The target is a Paenibacillus hydrolase from the Cof group of the haloacid dehalogenase superfamily, subfamily IIB.

Its sequence is: MKYKLIALDVDGTLLNDDHSLSPENKKTVAEVTRQGARVVLCTGRNPKNAIPIMQEMGLTGYVLADNGAVTVRVEDQEVIHQYPMDGRGLDPYIEYCRHRDIHFDVNTAFELYVDNVAHLTKEAHFMYEHLQLVPASLPAWGEFREPIVKFTVFSSAEMMDEAEREWSTWIQSFNIQRSGEFFIDLMHPEASKGNALKQLAKQLGIRQQDVLSIGNYYNDISMLSFAGLGIAMDNSPVEVKAAADAITGTNNENGVSEALIKYCLS

The binder is a 118-residue nanobody that starts as: QWQLVESGGGLVQAGGSLRLSCTASGFSISNLALGWYRQTAGNEREWVAFINSNGSTLYADSVKGRFTISRDNAKNTVYLQMNSLKPEDTAVYYCAAFDYYDGGPTHWGQGTPVTVSS

The target site combines a helical stretch from K122 to L131 with loops carrying D11, D17, D18, H19 and F182. Numbering is sequential along each chain, with no antibody scheme. All structures and outcomes here are computed predictions, and real binding may differ.

## D99W and Y101V

What happens when the starting nanobody takes D99W and Y101V in CDR3? The pair is predicted to impair binding. Originally, D99 hydrogen-bonds to target H19, while Y101 rests against target H19, R45, N49 and L131. The variant cannot be placed reliably, and either the bulky tryptophan or the smaller valine could be responsible. The start remains the working design.

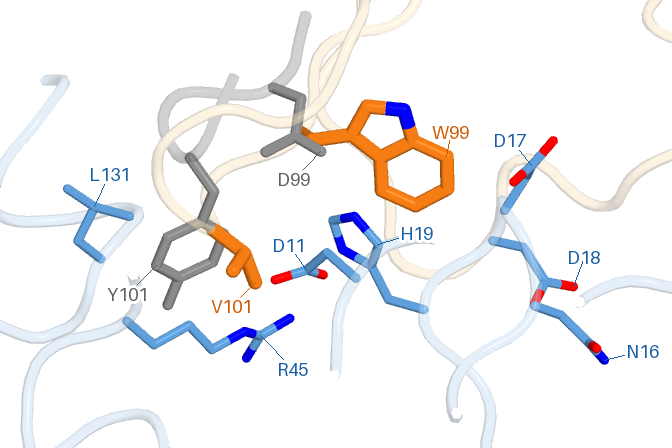
D99W and Y101V are overlaid on the earlier pose near target D11, H19 and R45, with old side chains gray, new ones orange and target residues blue. Dashes in these pictures mark polar contacts in a single prediction; only those that persist from model to model count as bonds in the text.

## F98I

Can CDR3 trade a ring for a branched side chain through F98I? The substitution is predicted to improve binding and is kept. Phenylalanine lies against target F182, whereas isoleucine has no steady partner. The benefit may be indirect, since binder S28 gains a backbone hydrogen bond to target D18, and binder A33 meets target H130.

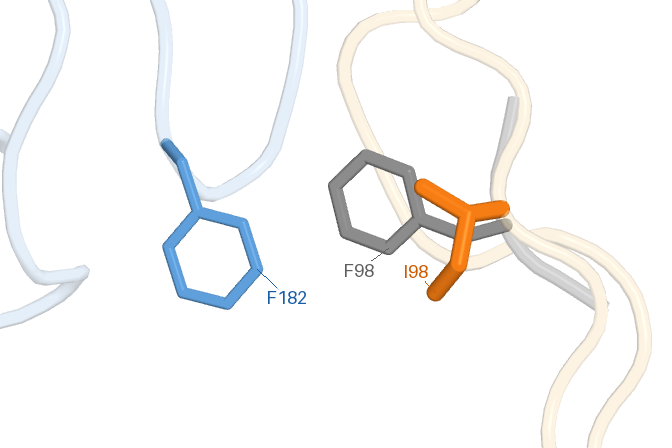
F98I is shown beside target F182.

## G103Y

What does adding a ring to CDR3 with G103Y do? Predicted binding stays about the same. Glycine only grazes the target, and tyrosine settles against target S179 and F183. However, the new S28 and A33 contacts disappear, along with the hydrogen bond from binder Y101 to target N49, perhaps cancelling the gain. Glycine stays.

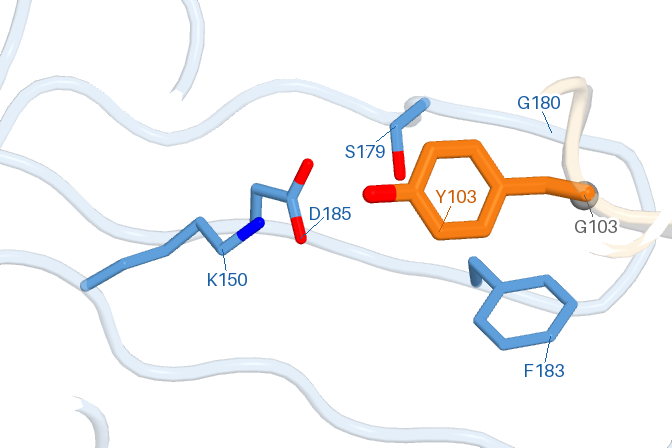
G103Y is shown near target S179, G180 and F183.

## L58F and G103D

How does L58F in CDR2 fare alongside G103D in CDR3? Together they are predicted to impair binding severely, and both are dropped. Leucine fits against target K122, E123 and F126, but the variant has no dependable pose. A ring might crowd that helix, or aspartate might repel target E181.

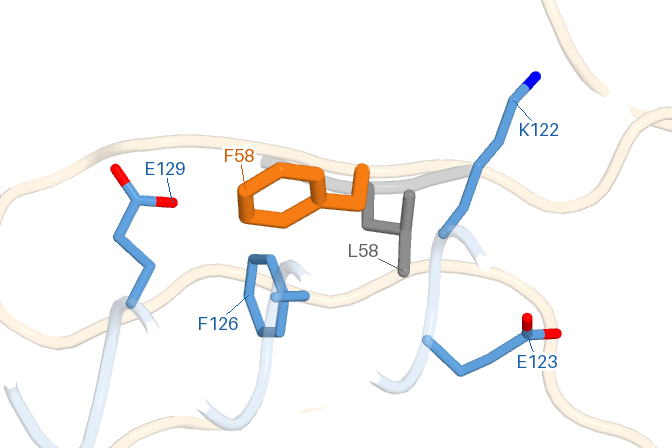
L58F is overlaid on the earlier pose beside target K122, E123 and F126.

## D102R

What if D102R reverses a charge in CDR3? A large improvement in binding is predicted, and arginine joins the working design. Aspartate merely brushes target S179 and G180. Arginine reaches target D11 and G12 and forms a salt bridge with D17, so a long, positive side chain appears to suit this acidic loop. Neighbouring binder residues D99, Y100 and G103 also gain contacts.

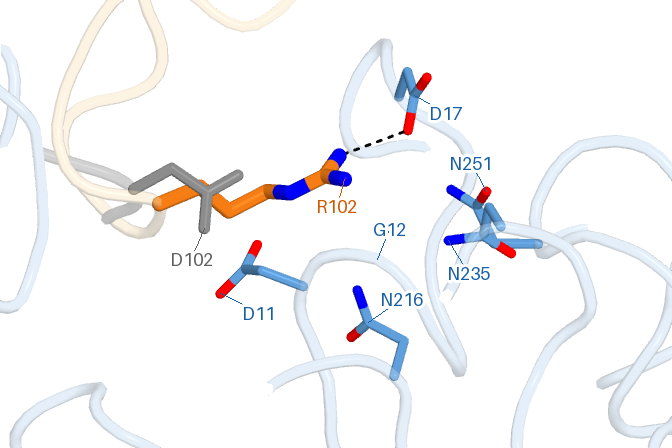
D102R is shown with target D11, G12 and D17.

## N31E

Does a negative charge in CDR1, from N31E, matter? It leaves predicted binding essentially unchanged and is not kept. Both side chains only skim target D18, H19 and H130, suggesting that this position contributes little.

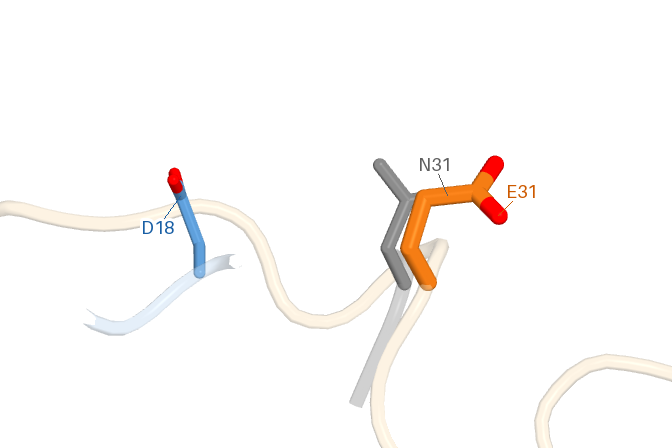
N31E is shown near target D18.

## S28T and R102S

What follows from S28T in CDR1 with R102S in CDR3? This variant is predicted to impair binding greatly and is set aside. Position 28 loses its backbone hydrogen bond to target D18, and position 102 loses its hold on target D11, G12 and D17. Given the D102R result, the missing salt bridge is a likely cause, though the two effects are not separated.

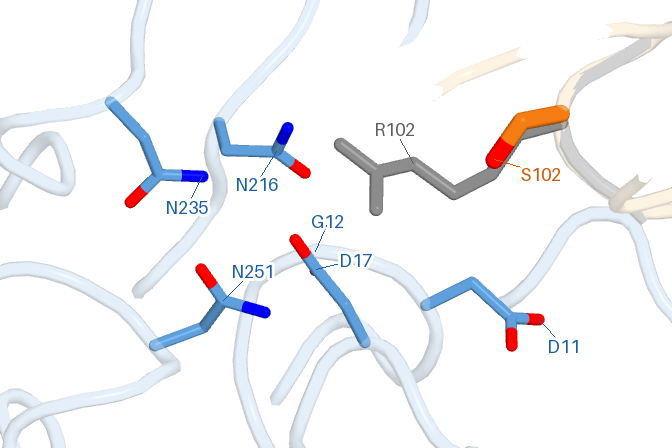
R102S is shown with target D11, G12 and D17.

## L58F and Y100L

Suppose CDR2 gains a ring through L58F while CDR3 loses one through Y100L: what then? Binding is predicted to be sharply impaired, so neither stays. In the working design, L58 lies along the target helix and Y100 nestles among target M127, H130, L131 and F183. The variant's placement is too uncertain to show what replaces these contacts. Both variants containing L58F fare poorly, but neither tests it alone.

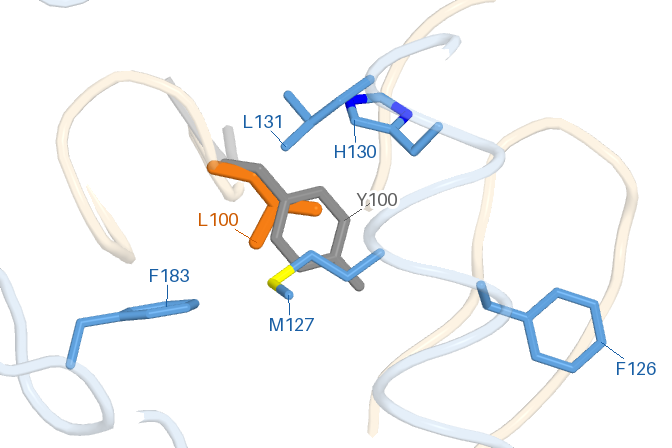
Y100L is shown among target M127, H130, L131 and F183.

## L32S

How does the small, polar side chain of L32S suit CDR1? It is predicted to impair binding, and leucine is retained. Leucine presses against target D18 and H19, while serine only grazes target H130. Binder Y101 also loses touch with H19, suggesting that leucine's bulk supports packing around that histidine.

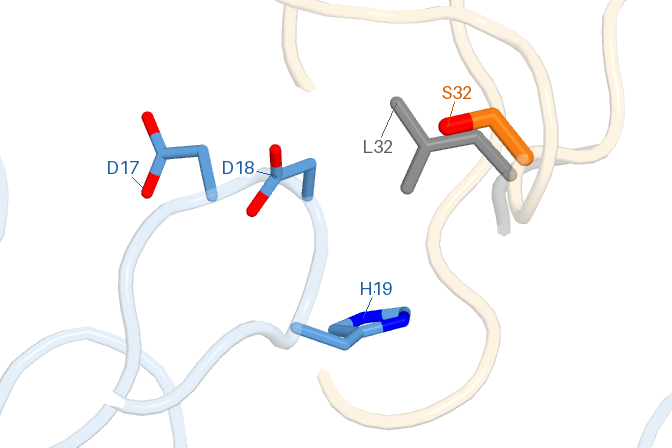
L32S is shown beside target D17, D18 and H19.

## F50Q and Y100Q

Can glutamines stand in for rings, with F50Q in CDR2 and Y100Q in CDR3? The combination is predicted to impair binding heavily and is discarded. Q50 still touches target F126 and adds a hydrogen bond to H130, but Q100 loses target M127 and F183. The nanobody shifts, and its Y101 parts from target N49. The new hydrogen bond seemingly cannot offset these losses.

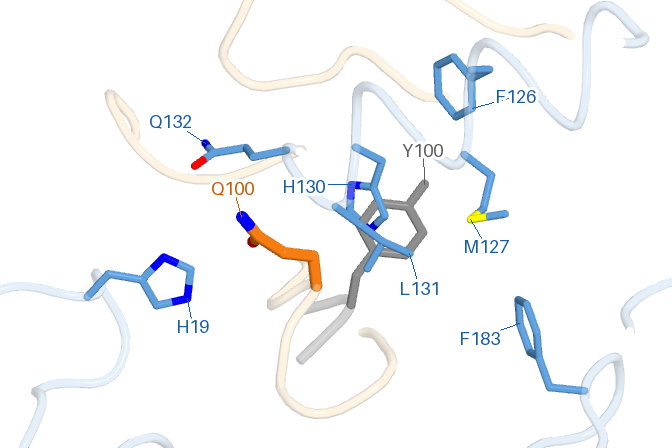
Y100Q is shown among target M127, H130, L131 and F183.

## N52Y

What comes of enlarging a CDR2 side chain with N52Y? A large impairment of binding is predicted, so asparagine remains. Its compact amide hydrogen-bonds to target H130 and the backbone of F126. Tyrosine still touches F126 but bonds to target E129 instead, and binder S56 loses its own bond to E129. The ring is probably too large to preserve this polar network.

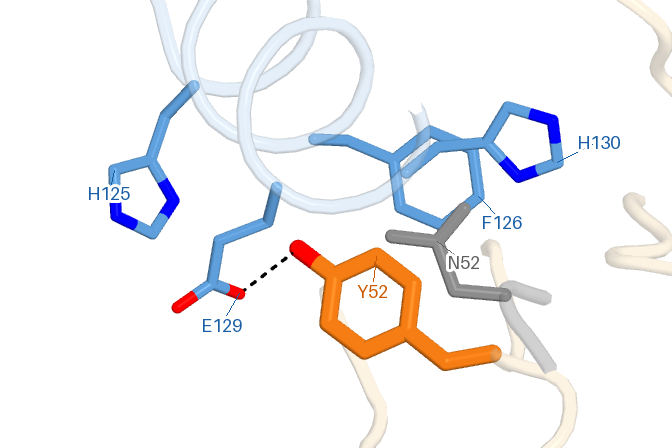
N52Y is shown with target F126, E129 and H130.

## Y101N

And the opposite exchange in CDR3, Y101N? This substitution is predicted to impair binding and is not adopted. Asparagine keeps contact with target D11 and R45, but gives up H19, L131 and the hydrogen bond to N49. Spanning these separate parts of the target seems to take tyrosine's reach.

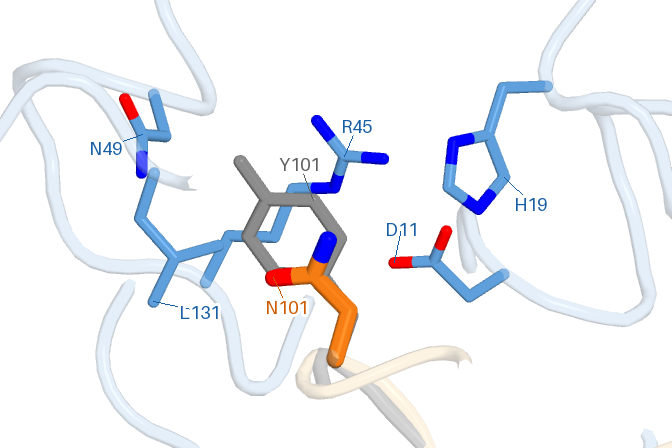
Y101N is shown among target D11, H19, R45, N49 and L131.

## S28R and S53T

Where do S28R in CDR1 and S53T in CDR2 lead? They are predicted to improve binding, and both enter the working design. Their own contacts do not explain why: position 28 loses its backbone hydrogen bond to target D18, and position 53 loses a faint contact with target H130. Elsewhere, binder Y37 gains a hydrogen bond to target E181, and binder W47 and F50 meet target F182, which may contribute.

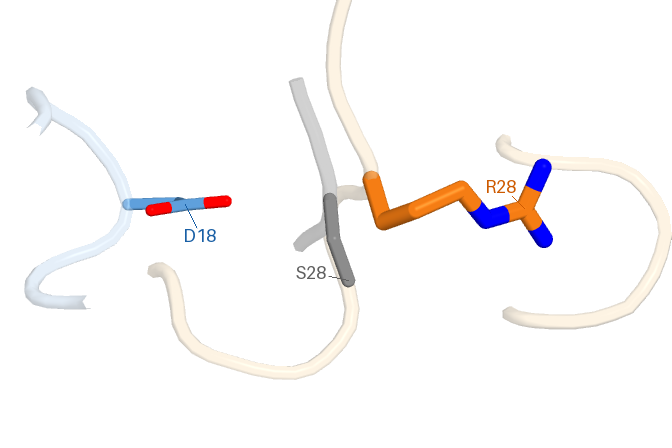
S28R is shown beside target D18.

## L58N

Does CDR2 tolerate L58N, a polar side chain of similar size? It is predicted to impair binding markedly, so the working design is unchanged. Asparagine keeps target K122 but loses E123 and F126, and the recent contacts with target E181 and F182 vanish. This patch of helix appears to prefer a suitably shaped nonpolar partner.

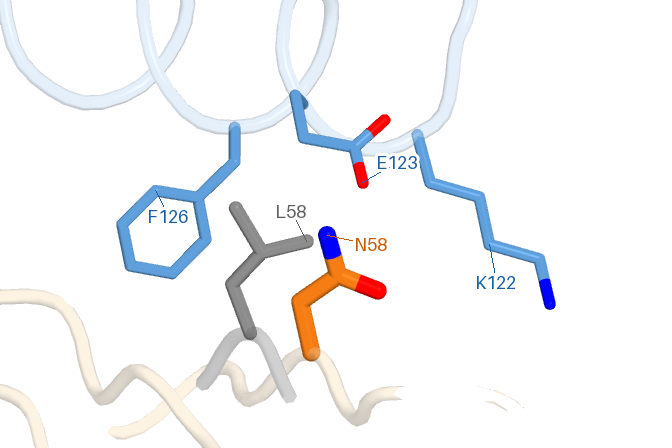
L58N is shown with target K122, E123 and F126.

## R28S and L58I

What about R28S in CDR1 together with L58I in CDR2? Binding is predicted to improve, and both are kept. With serine, the backbone hydrogen bond to target D18 returns, while isoleucine covers target K122, E123 and F126 as leucine does. Binder F27 now meets target D18, and binder A33 meets target F126 and H130, although binder Y37, W47 and F50 release target E181 and F182. Neither substitution can be credited alone.

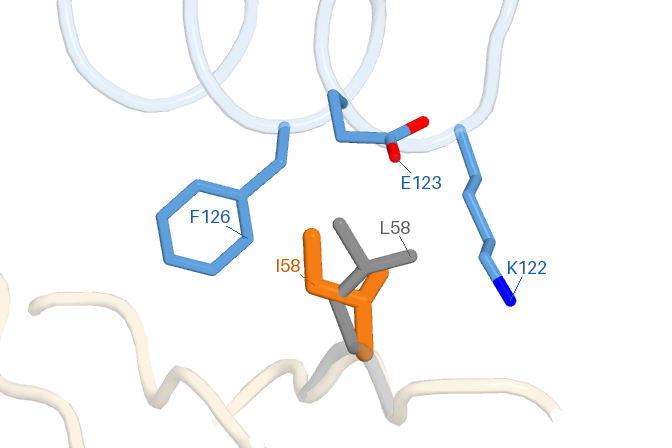
L58I is shown near target K122, E123 and F126, with the earlier binder overlaid on the new pose.

## What the target favors

The best design overall carries S53T, L58I, F98I and D102R. It is predicted to bind far better than the start, with a confidently modelled interface.

Its sequence is: QWQLVESGGGLVQAGGSLRLSCTASGFSISNLALGWYRQTAGNEREWVAFINTNGSTIYADSVKGRFTISRDNAKNTVYLQMNSLKPEDTAVYYCAAIDYYRGGPTHWGQGTPVTVSS

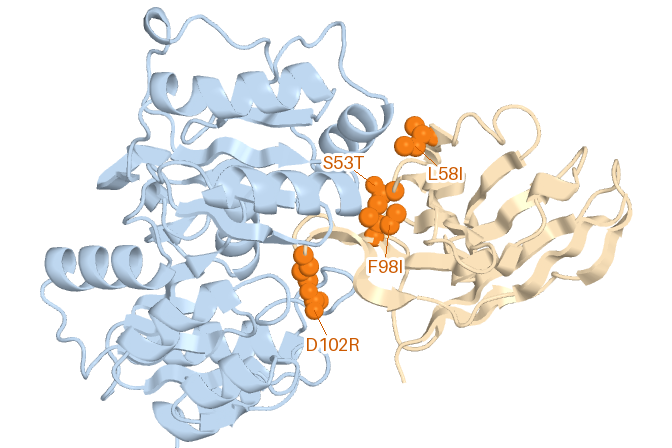
The whole complex shows the target in pale blue and the binder in pale orange, with side chains that differ from the start as orange spheres.

At the target's acidic loop, the predictions favor arginine at binder position 102 to pair with target D17, and leucine at 32 against target D18 and H19. Along the target helix, they favor an aliphatic side chain at binder position 58 and a compact, hydrogen-bonding asparagine at 52. Tyrosine at 101 bridges the two regions. Aromatic rings at 50 and 100 also appear useful, though that evidence comes from paired substitutions, and isoleucine is preferred to phenylalanine at 98.

The predictions argue against small polar residues at binder positions 32, 58 and 101, a bulky ring at 52 and a negative charge at 102. An added contact seems to offer little when it displaces those already in place.